The starting design is an 88-residue minibinder that lies along an edge strand of a bacterial acylphosphatase. All structures and effects on binding described here come from computation, not measurement.

Target sequence: MQRVKLTVHGRVQGVGYRYHTQQQAQQLGLVGYVQNQSDGTVEIVAEGDAAAIQQLLSWTQQGPPAARVERVESEALAAGQPFSAFEISK

Starting binder sequence: MIRQTIRTPEERERLARAVARSKRRYRRLGLLAAAERVFSQLELLLNGRPGVESTLVVSPSDPAFSAEDIELLAEILRDMGVEFEDEQ

Co-folded model of the target and the binder:
Amino acid sequence: MQRVKLTVHGRVQGVGYRYHTQQQAQQLGLVGYVQNQSDGTVEIVAEGDAAAIQQLLSWTQQGPPAARVERVESEALAAGQPFSAFEISK
Amino acid sequence: MIRQTIRTPEERERLARAVARSKRRYRRLGLLAAAERVFSQLELLLNGRPGVESTLVVSPSDPAFSAEDIELLAEILRDMGVEFEDEQ
């Protein structure tokens, strides 16, 4: 089990990114959240299997059709706030 | 803080080779499980697509990583031929 933060840079807000991220994460059995940031990035915190996190990361680099992803940052997180589902956090 | 960005396929291939060498060594020494967190994060960095930069962020004070983890990470990055120091 791992917890990671992904920060997605590019044209990634206002393009359906959060809803598609939630859908992908739920299909992969991940918990956590996705949130738009005031600096224009999308923040994803995901917890689950290493393989599922790899698959989510692969998708985040593509995003939905209207997105233009330029860079994805990853950071391991220590255990913390528990998650029971994958939610869009506003 | 360590920030390592992979921008090109050549950089990715060099990192992949450095990671593989280190994993083989750590496996022989019986230390692979102790270093699992470092290798897992490097696998995320390796999981990139053309045209998208992949950046690994590691804080030296982050409780997710021990001092030994930070030293191993730095060793692997030097082995790939890229010299990045904290915040330089």

Binder residues Glu53, Thr55 and Val57, in strand 2, pair through their backbones with target Glu70, Val72 and Ser74. Beside them, binder Leu44 and Asn47 meet the target helix carrying Gln54 and Leu57, while binder Ala64 and Phe65 cover target Ala76. Each round edits the reference, meaning the best design so far. Residues belong to the binder unless marked as the target's.

## Round 1: Ala74→Arg

Ala74, in helix 3, has no lasting contact with the target. Modelled in the complex, the variant seems no different as a binder and is not kept. Arginine also finds no partner, probably because it lies too far from the interface.

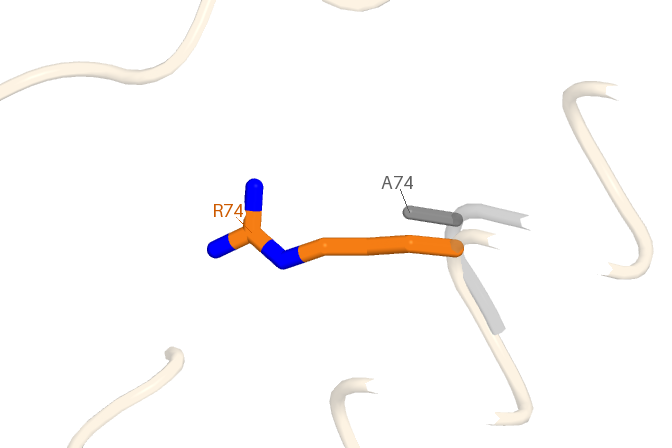
Ala74→Arg, with no target residue close enough to draw; close-ups show old side chains in gray, new ones in orange and target residues in blue. Only one of the repeated predictions is pictured each time, with dashes for its possible hydrogen bonds; the description keeps to bonds found in a majority of the models.

## Round 2: Ser40→Ile, Leu44→Asp, Val52→Ala

In helix 2, Ser40 hydrogen-bonds to target Gln2, and Leu44 rests against target Ile53, Gln54 and Leu57. Loop residue Val52 touches target Gln61, Val69 and Arg71. With these edits in place, predicted binding is far looser, and they are dropped. No reliable complex emerges. Burying a charge at position 44 is a plausible cause, though it is not tested alone.

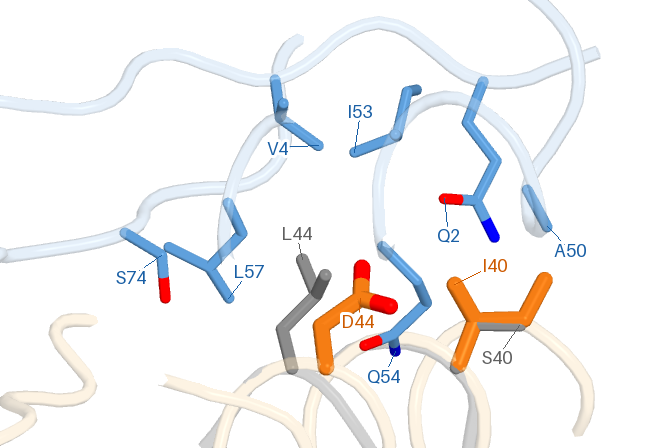
Leu44→Asp and Ser40→Ile, overlaid on the reference pose near target Gln2, Ile53, Gln54 and Leu57.

## Round 3: Arg49→Val

Loop residue Arg49 touches and hydrogen-bonds to target Gln61 and Gln62. The edited binder is computed to perform like the reference, which stays. Valine keeps the backbone bond to target Gln61 but loses target Gln62, suggesting that the arginine side chain is dispensable.

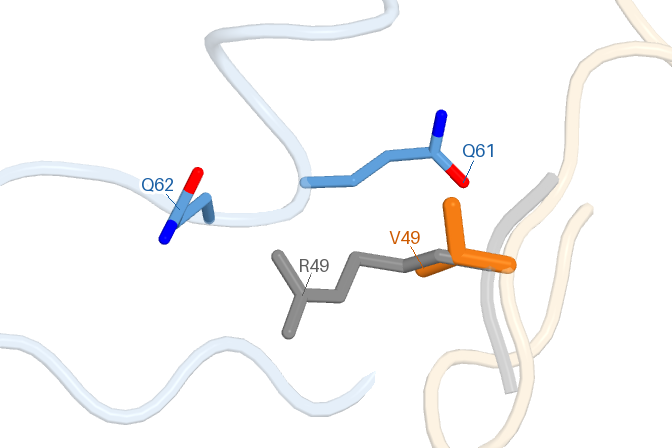
Arg49→Val beside target Gln61 and Gln62.

## Round 4: Leu44→Ser, Thr55→Lys, Ala64→Glu

Leu44 meets the target helix, Thr55 lies against target Glu73, and loop residue Ala64 touches target Ala76, Leu77 and Ala78. Relative to the reference, the variant is predicted to bind far worse and is discarded. It cannot be placed with confidence. Losing nonpolar contact may be responsible, but no single edit can be blamed.

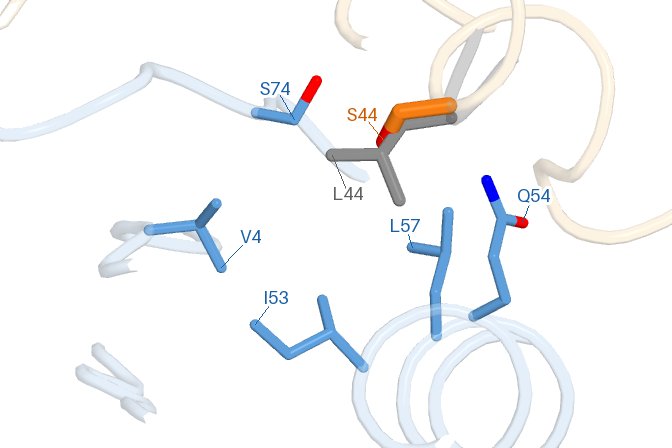
Leu44→Ser, overlaid on the reference pose near target Ile53, Gln54 and Leu57.

## Round 5: Leu44→Phe

Leu44 sits against target Ile53, Gln54 and Leu57. Predicted binding moves downward, so leucine stays. Phenylalanine retains only target Leu57, and Glu43 and Asn47 lose contacts with target Gln54. In these surroundings, the ring seems to disturb how the helices meet.

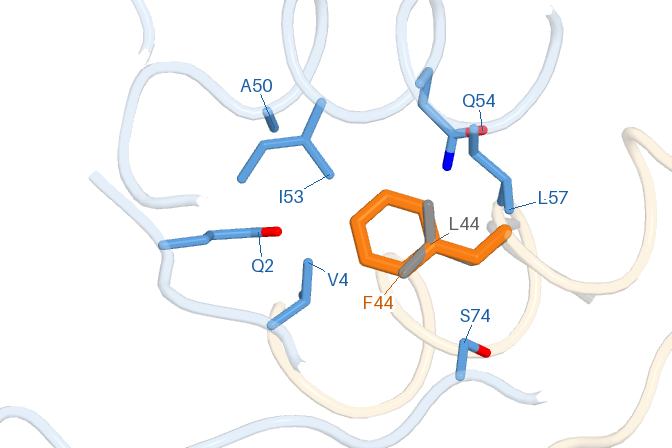
Leu44→Phe among target Ile53, Gln54 and Leu57.

## Round 6: Gln41→Ile

Gln41, in helix 2, touches target Ala76. The modelled variant appears about as good a binder and is not retained. Isoleucine makes the same contact, which may explain the tolerance, although Ser40 loses its bond to target Gln2.

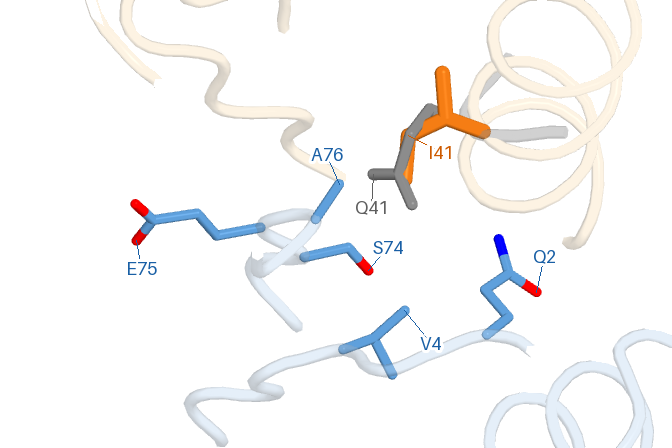
Gln41→Ile near target Gln2, Ser74 and Ala76.

## Round 7: Gln41→Tyr

The same glutamine, against target Ala76, now becomes aromatic. With this edit, the binder is expected to hold more loosely, and the reference stands. Tyrosine reaches target Ser74, Glu75 and Ala76, but Ser40 loses target Gln2 and Asn47 loses packing against the target helix. Its bulk may cost more nearby than it gains.

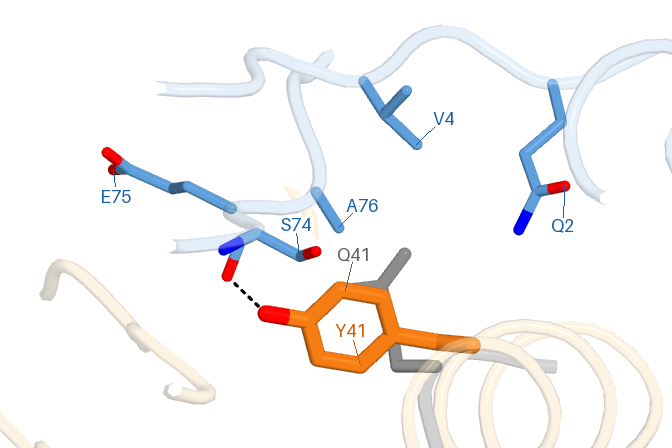
Gln41→Tyr near target Ser74, Glu75 and Ala76.

## Round 8: Asp62→Asn

Loop residue Asp62 holds a negative charge close to that of target Glu75. The variant is predicted to outperform the reference and replaces it. Asparagine hydrogen-bonds to target Glu75 and the backbone of target Ala76. A neutral amide of similar size probably turns repulsion into attraction.

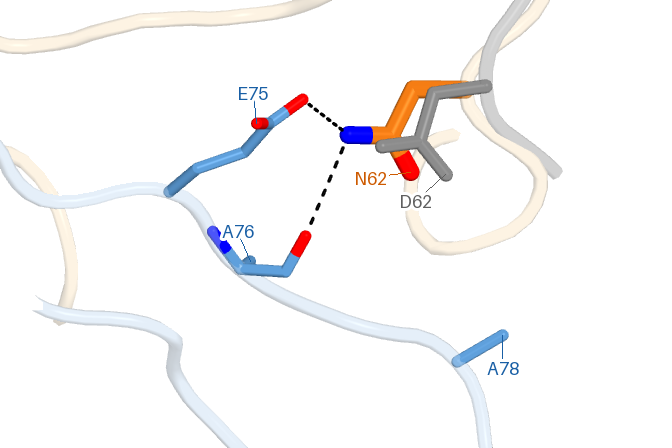
Asp62→Asn beside target Glu75, Ala76 and Ala78.

## Round 9: Met80→Ala

Met80, in helix 3, makes no persistent target contact. Compared with the reference, the variant is computed to bind worse and is set aside. Alanine makes none either, so contacts do not explain the result; methionine may support the binder's fold.

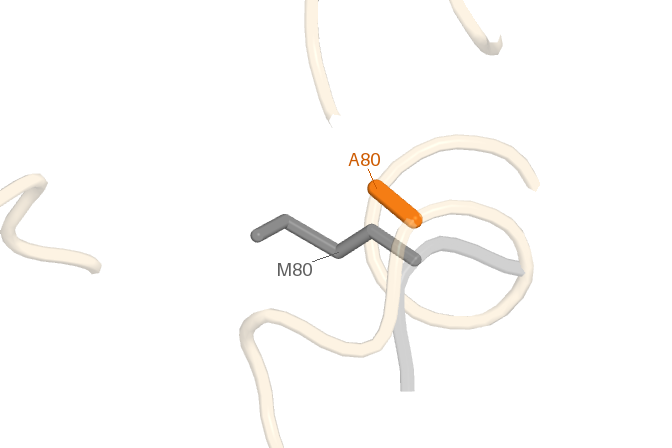
Met80→Ala, with no target residue near enough to show.

## Round 10: Glu43→Thr

Glu43, in helix 2, only grazes target Gln54. Predicted binding falls, and the edit is dropped. Threonine lies against target Gln54, while Asn47 loses its bond to target Ser58. That loss, or threonine's poor suitability for helices, could be responsible.

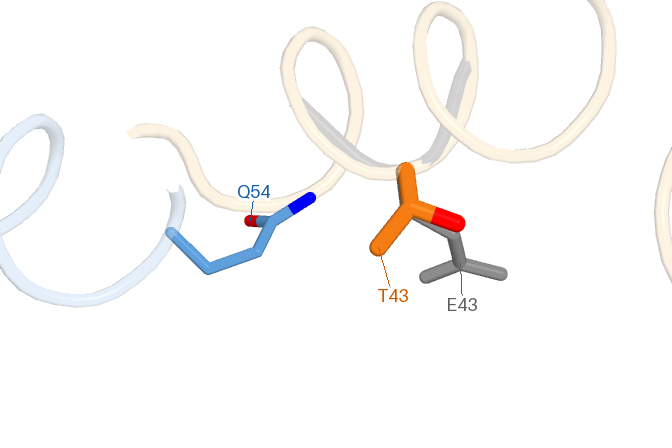
Glu43→Thr beside target Gln54.

## Round 11: Thr55→Trp

Thr55 pairs with target Val72 and Ser74 and touches target Glu73. In the model, this variant is a far weaker binder, so threonine stays. Tryptophan preserves the pairing and covers target Arg71 and Glu73, but their salt bridges with binder Glu53 and Arg3 disappear. The ring probably crowds these charged side chains.

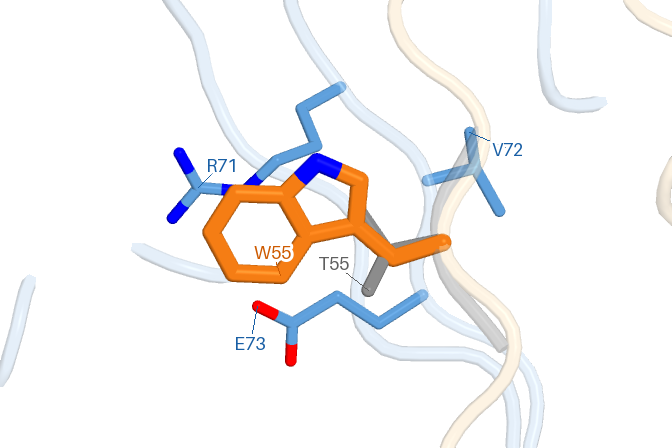
Thr55→Trp beside target Arg71, Val72 and Glu73.

## Round 12: Ser40→Tyr

Ser40 hydrogen-bonds to target Gln2. With tyrosine in place, the binder is predicted to bind more tightly and becomes the reference. The ring lies against target Gln2, Val4 and Ala50, and Leu44 gains contact with target Ser74. Covering this partly nonpolar patch seems to outweigh the lost hydrogen bond and reduced packing around target Ala76.

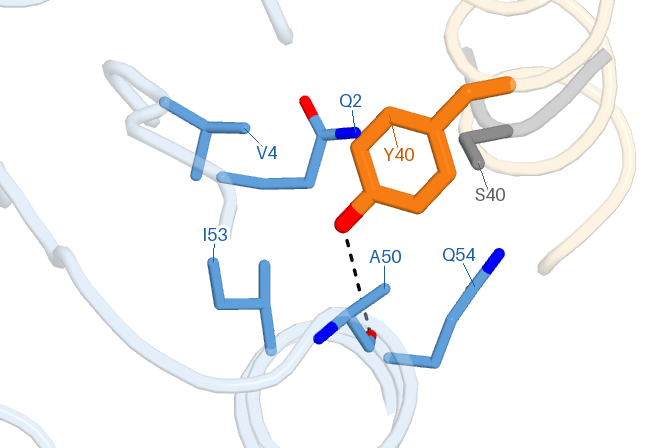
Ser40→Tyr among target Gln2, Val4 and Ala50.

## Round 13: Leu44→Phe

Leu44, now one turn from Tyr40, touches target Leu57 and Ser74. The variant's computed performance is about that of the reference, which is retained. Phenylalanine adds target Val4, Leu6, Ile53 and Gln54, but Gln41 loses its hold on target Ser74 and Glu75. Gains and losses may cancel, and the contrast with round 5 suggests that context matters.

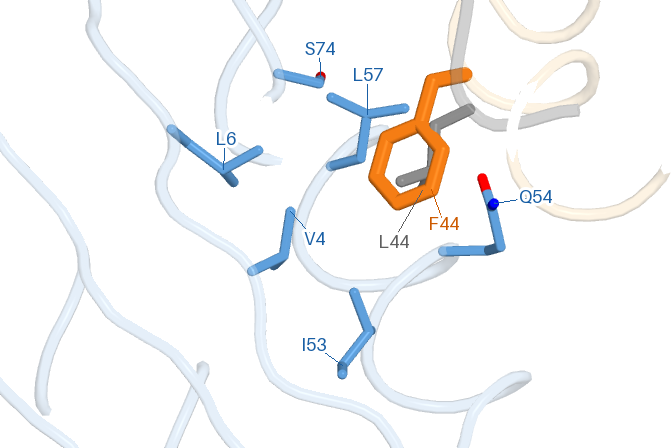
Leu44→Phe among target Val4, Leu6, Ile53, Leu57 and Ser74.

## Round 14: Leu15→Phe

Leu15, in helix 1, has no stable target contact. Against the reference, the variant is expected to bind far worse and is rejected. Phenylalanine also stays off the target, yet Gln41 loses its bonds to target Ser74. The effect is presumably indirect, perhaps through the binder's internal packing.

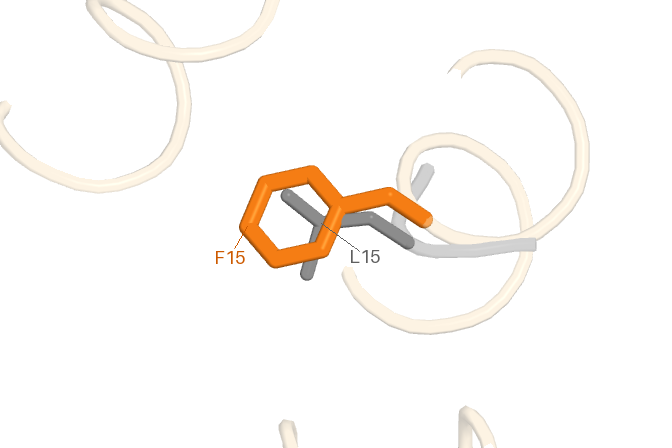
Leu15→Phe, with no target residue within drawing range.

## Round 15: Thr55→Tyr

Thr55 lies against target Arg71 and Glu73 within the paired strands. Predicted binding drops steeply, and the reference is unchanged. Tyrosine keeps these contacts, while Gln41 loses target Ser74 and Glu75. As with tryptophan, the pairing survives, suggesting that a large ring here unsettles other parts of the interface.

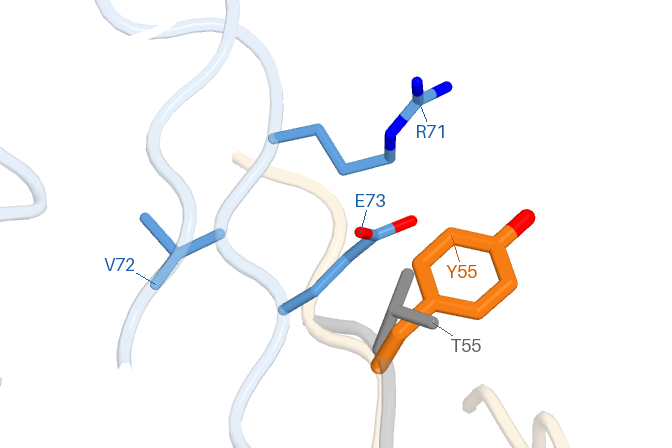
Thr55→Tyr beside target Arg71, Val72 and Glu73.

## Round 16: Asn62→Asp

Asn62 hydrogen-bonds to target Glu75 and Ala76. The modelled reversion appears to be a weaker binder, so asparagine stays. Both bonds vanish and negative charge again faces target Glu75, supporting the interpretation of round 8.

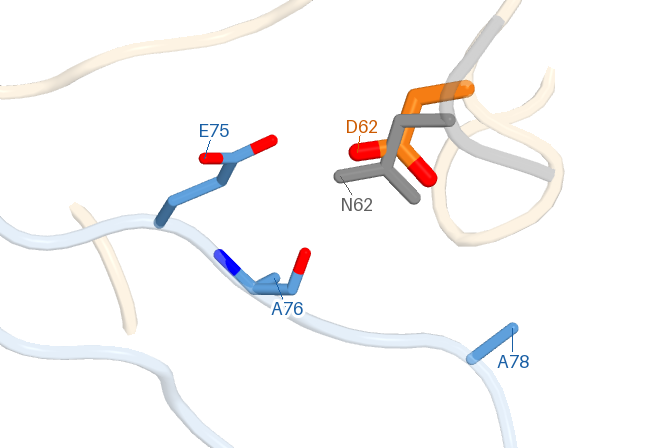
Asn62→Asp beside target Glu75, Ala76 and Ala78.

## Round 17: Val52→Tyr, Val57→Tyr, Ser59→Tyr

Val52 touches target Gln61, Val69 and Arg71; Val57 touches target Glu73 and Glu75; loop residue Ser59 hydrogen-bonds to target Glu75. Once all become tyrosine, computed binding is far looser, and the edits are discarded. The model finds no dependable arrangement. Their combined bulk may obstruct strand pairing, though individual effects are unknown.

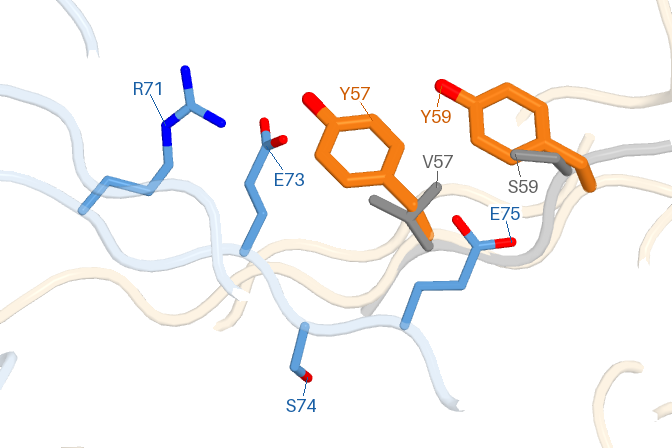
Val57→Tyr and Ser59→Tyr, overlaid on the reference pose near target Arg71, Glu73, Ser74 and Glu75.

## Round 18: Arg37→Met, Glu43→Leu, Arg49→Val

Arg37, in helix 2, hydrogen-bonds to the backbone of target Leu77. Glu43 brushes target Gln54, and Arg49 engages target Gln61 and Gln62. The variant is predicted to outperform the reference and is kept. Met37 only skims the target, Leu43 rests against target Gln54, and Val49 keeps the backbone bond to target Gln61. Leucine may supply packing while suiting a helix better than threonine does. Credit remains unassigned, although Arg49→Val alone changes little in round 3.

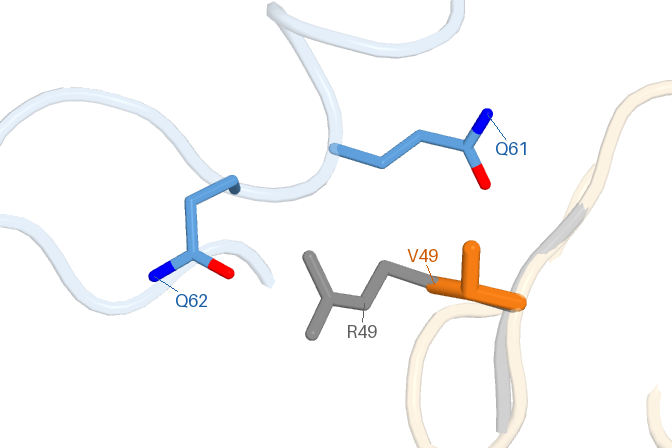
Arg49→Val beside target Gln61 and Gln62.

## The final design and what the target favors

The best design carries Arg37→Met, Ser40→Tyr, Glu43→Leu, Arg49→Val and Asp62→Asn. It is predicted to bind far better than the starting design, with a confidently modelled interface.

Final binder sequence: MIRQTIRTPEERERLARAVARSKRRYRRLGLLAAAEMVFYQLLLLLNGVPGVESTLVVSPSNPAFSAEDIELLAEILRDMGVEFEDEQ

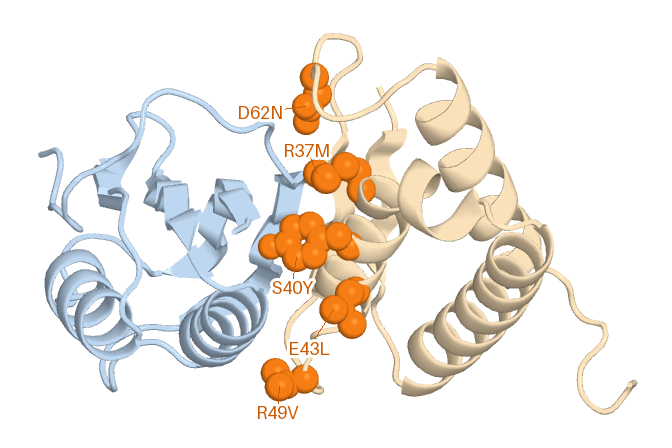
The final complex, with the target pale blue, the binder pale orange and side chains changed from the start as orange spheres.

The predictions favor a binder whose Glu53, Thr55 and Val57 pair with the target's edge strand, with room for binder Arg3 and Glu53 to form salt bridges. Against the target helix, they favor leucine at position 44, backed by the hydrogen bonds of Asn47 and possibly by Leu43. Tyrosine suits position 40, near target Gln2, while position 41 accepts glutamine or isoleucine and position 49 appears to need mainly its backbone. Beside target Glu75, a neutral hydrogen-bond donor such as Asn62 is preferred.

They disfavor negative charge at position 62, large rings at 55, tyrosine at 41 and threonine at 43, along with combinations that make position 44 polar or load the strand and its flanks with tyrosines. Away from the interface, they favor leaving Leu15 and Met80 intact.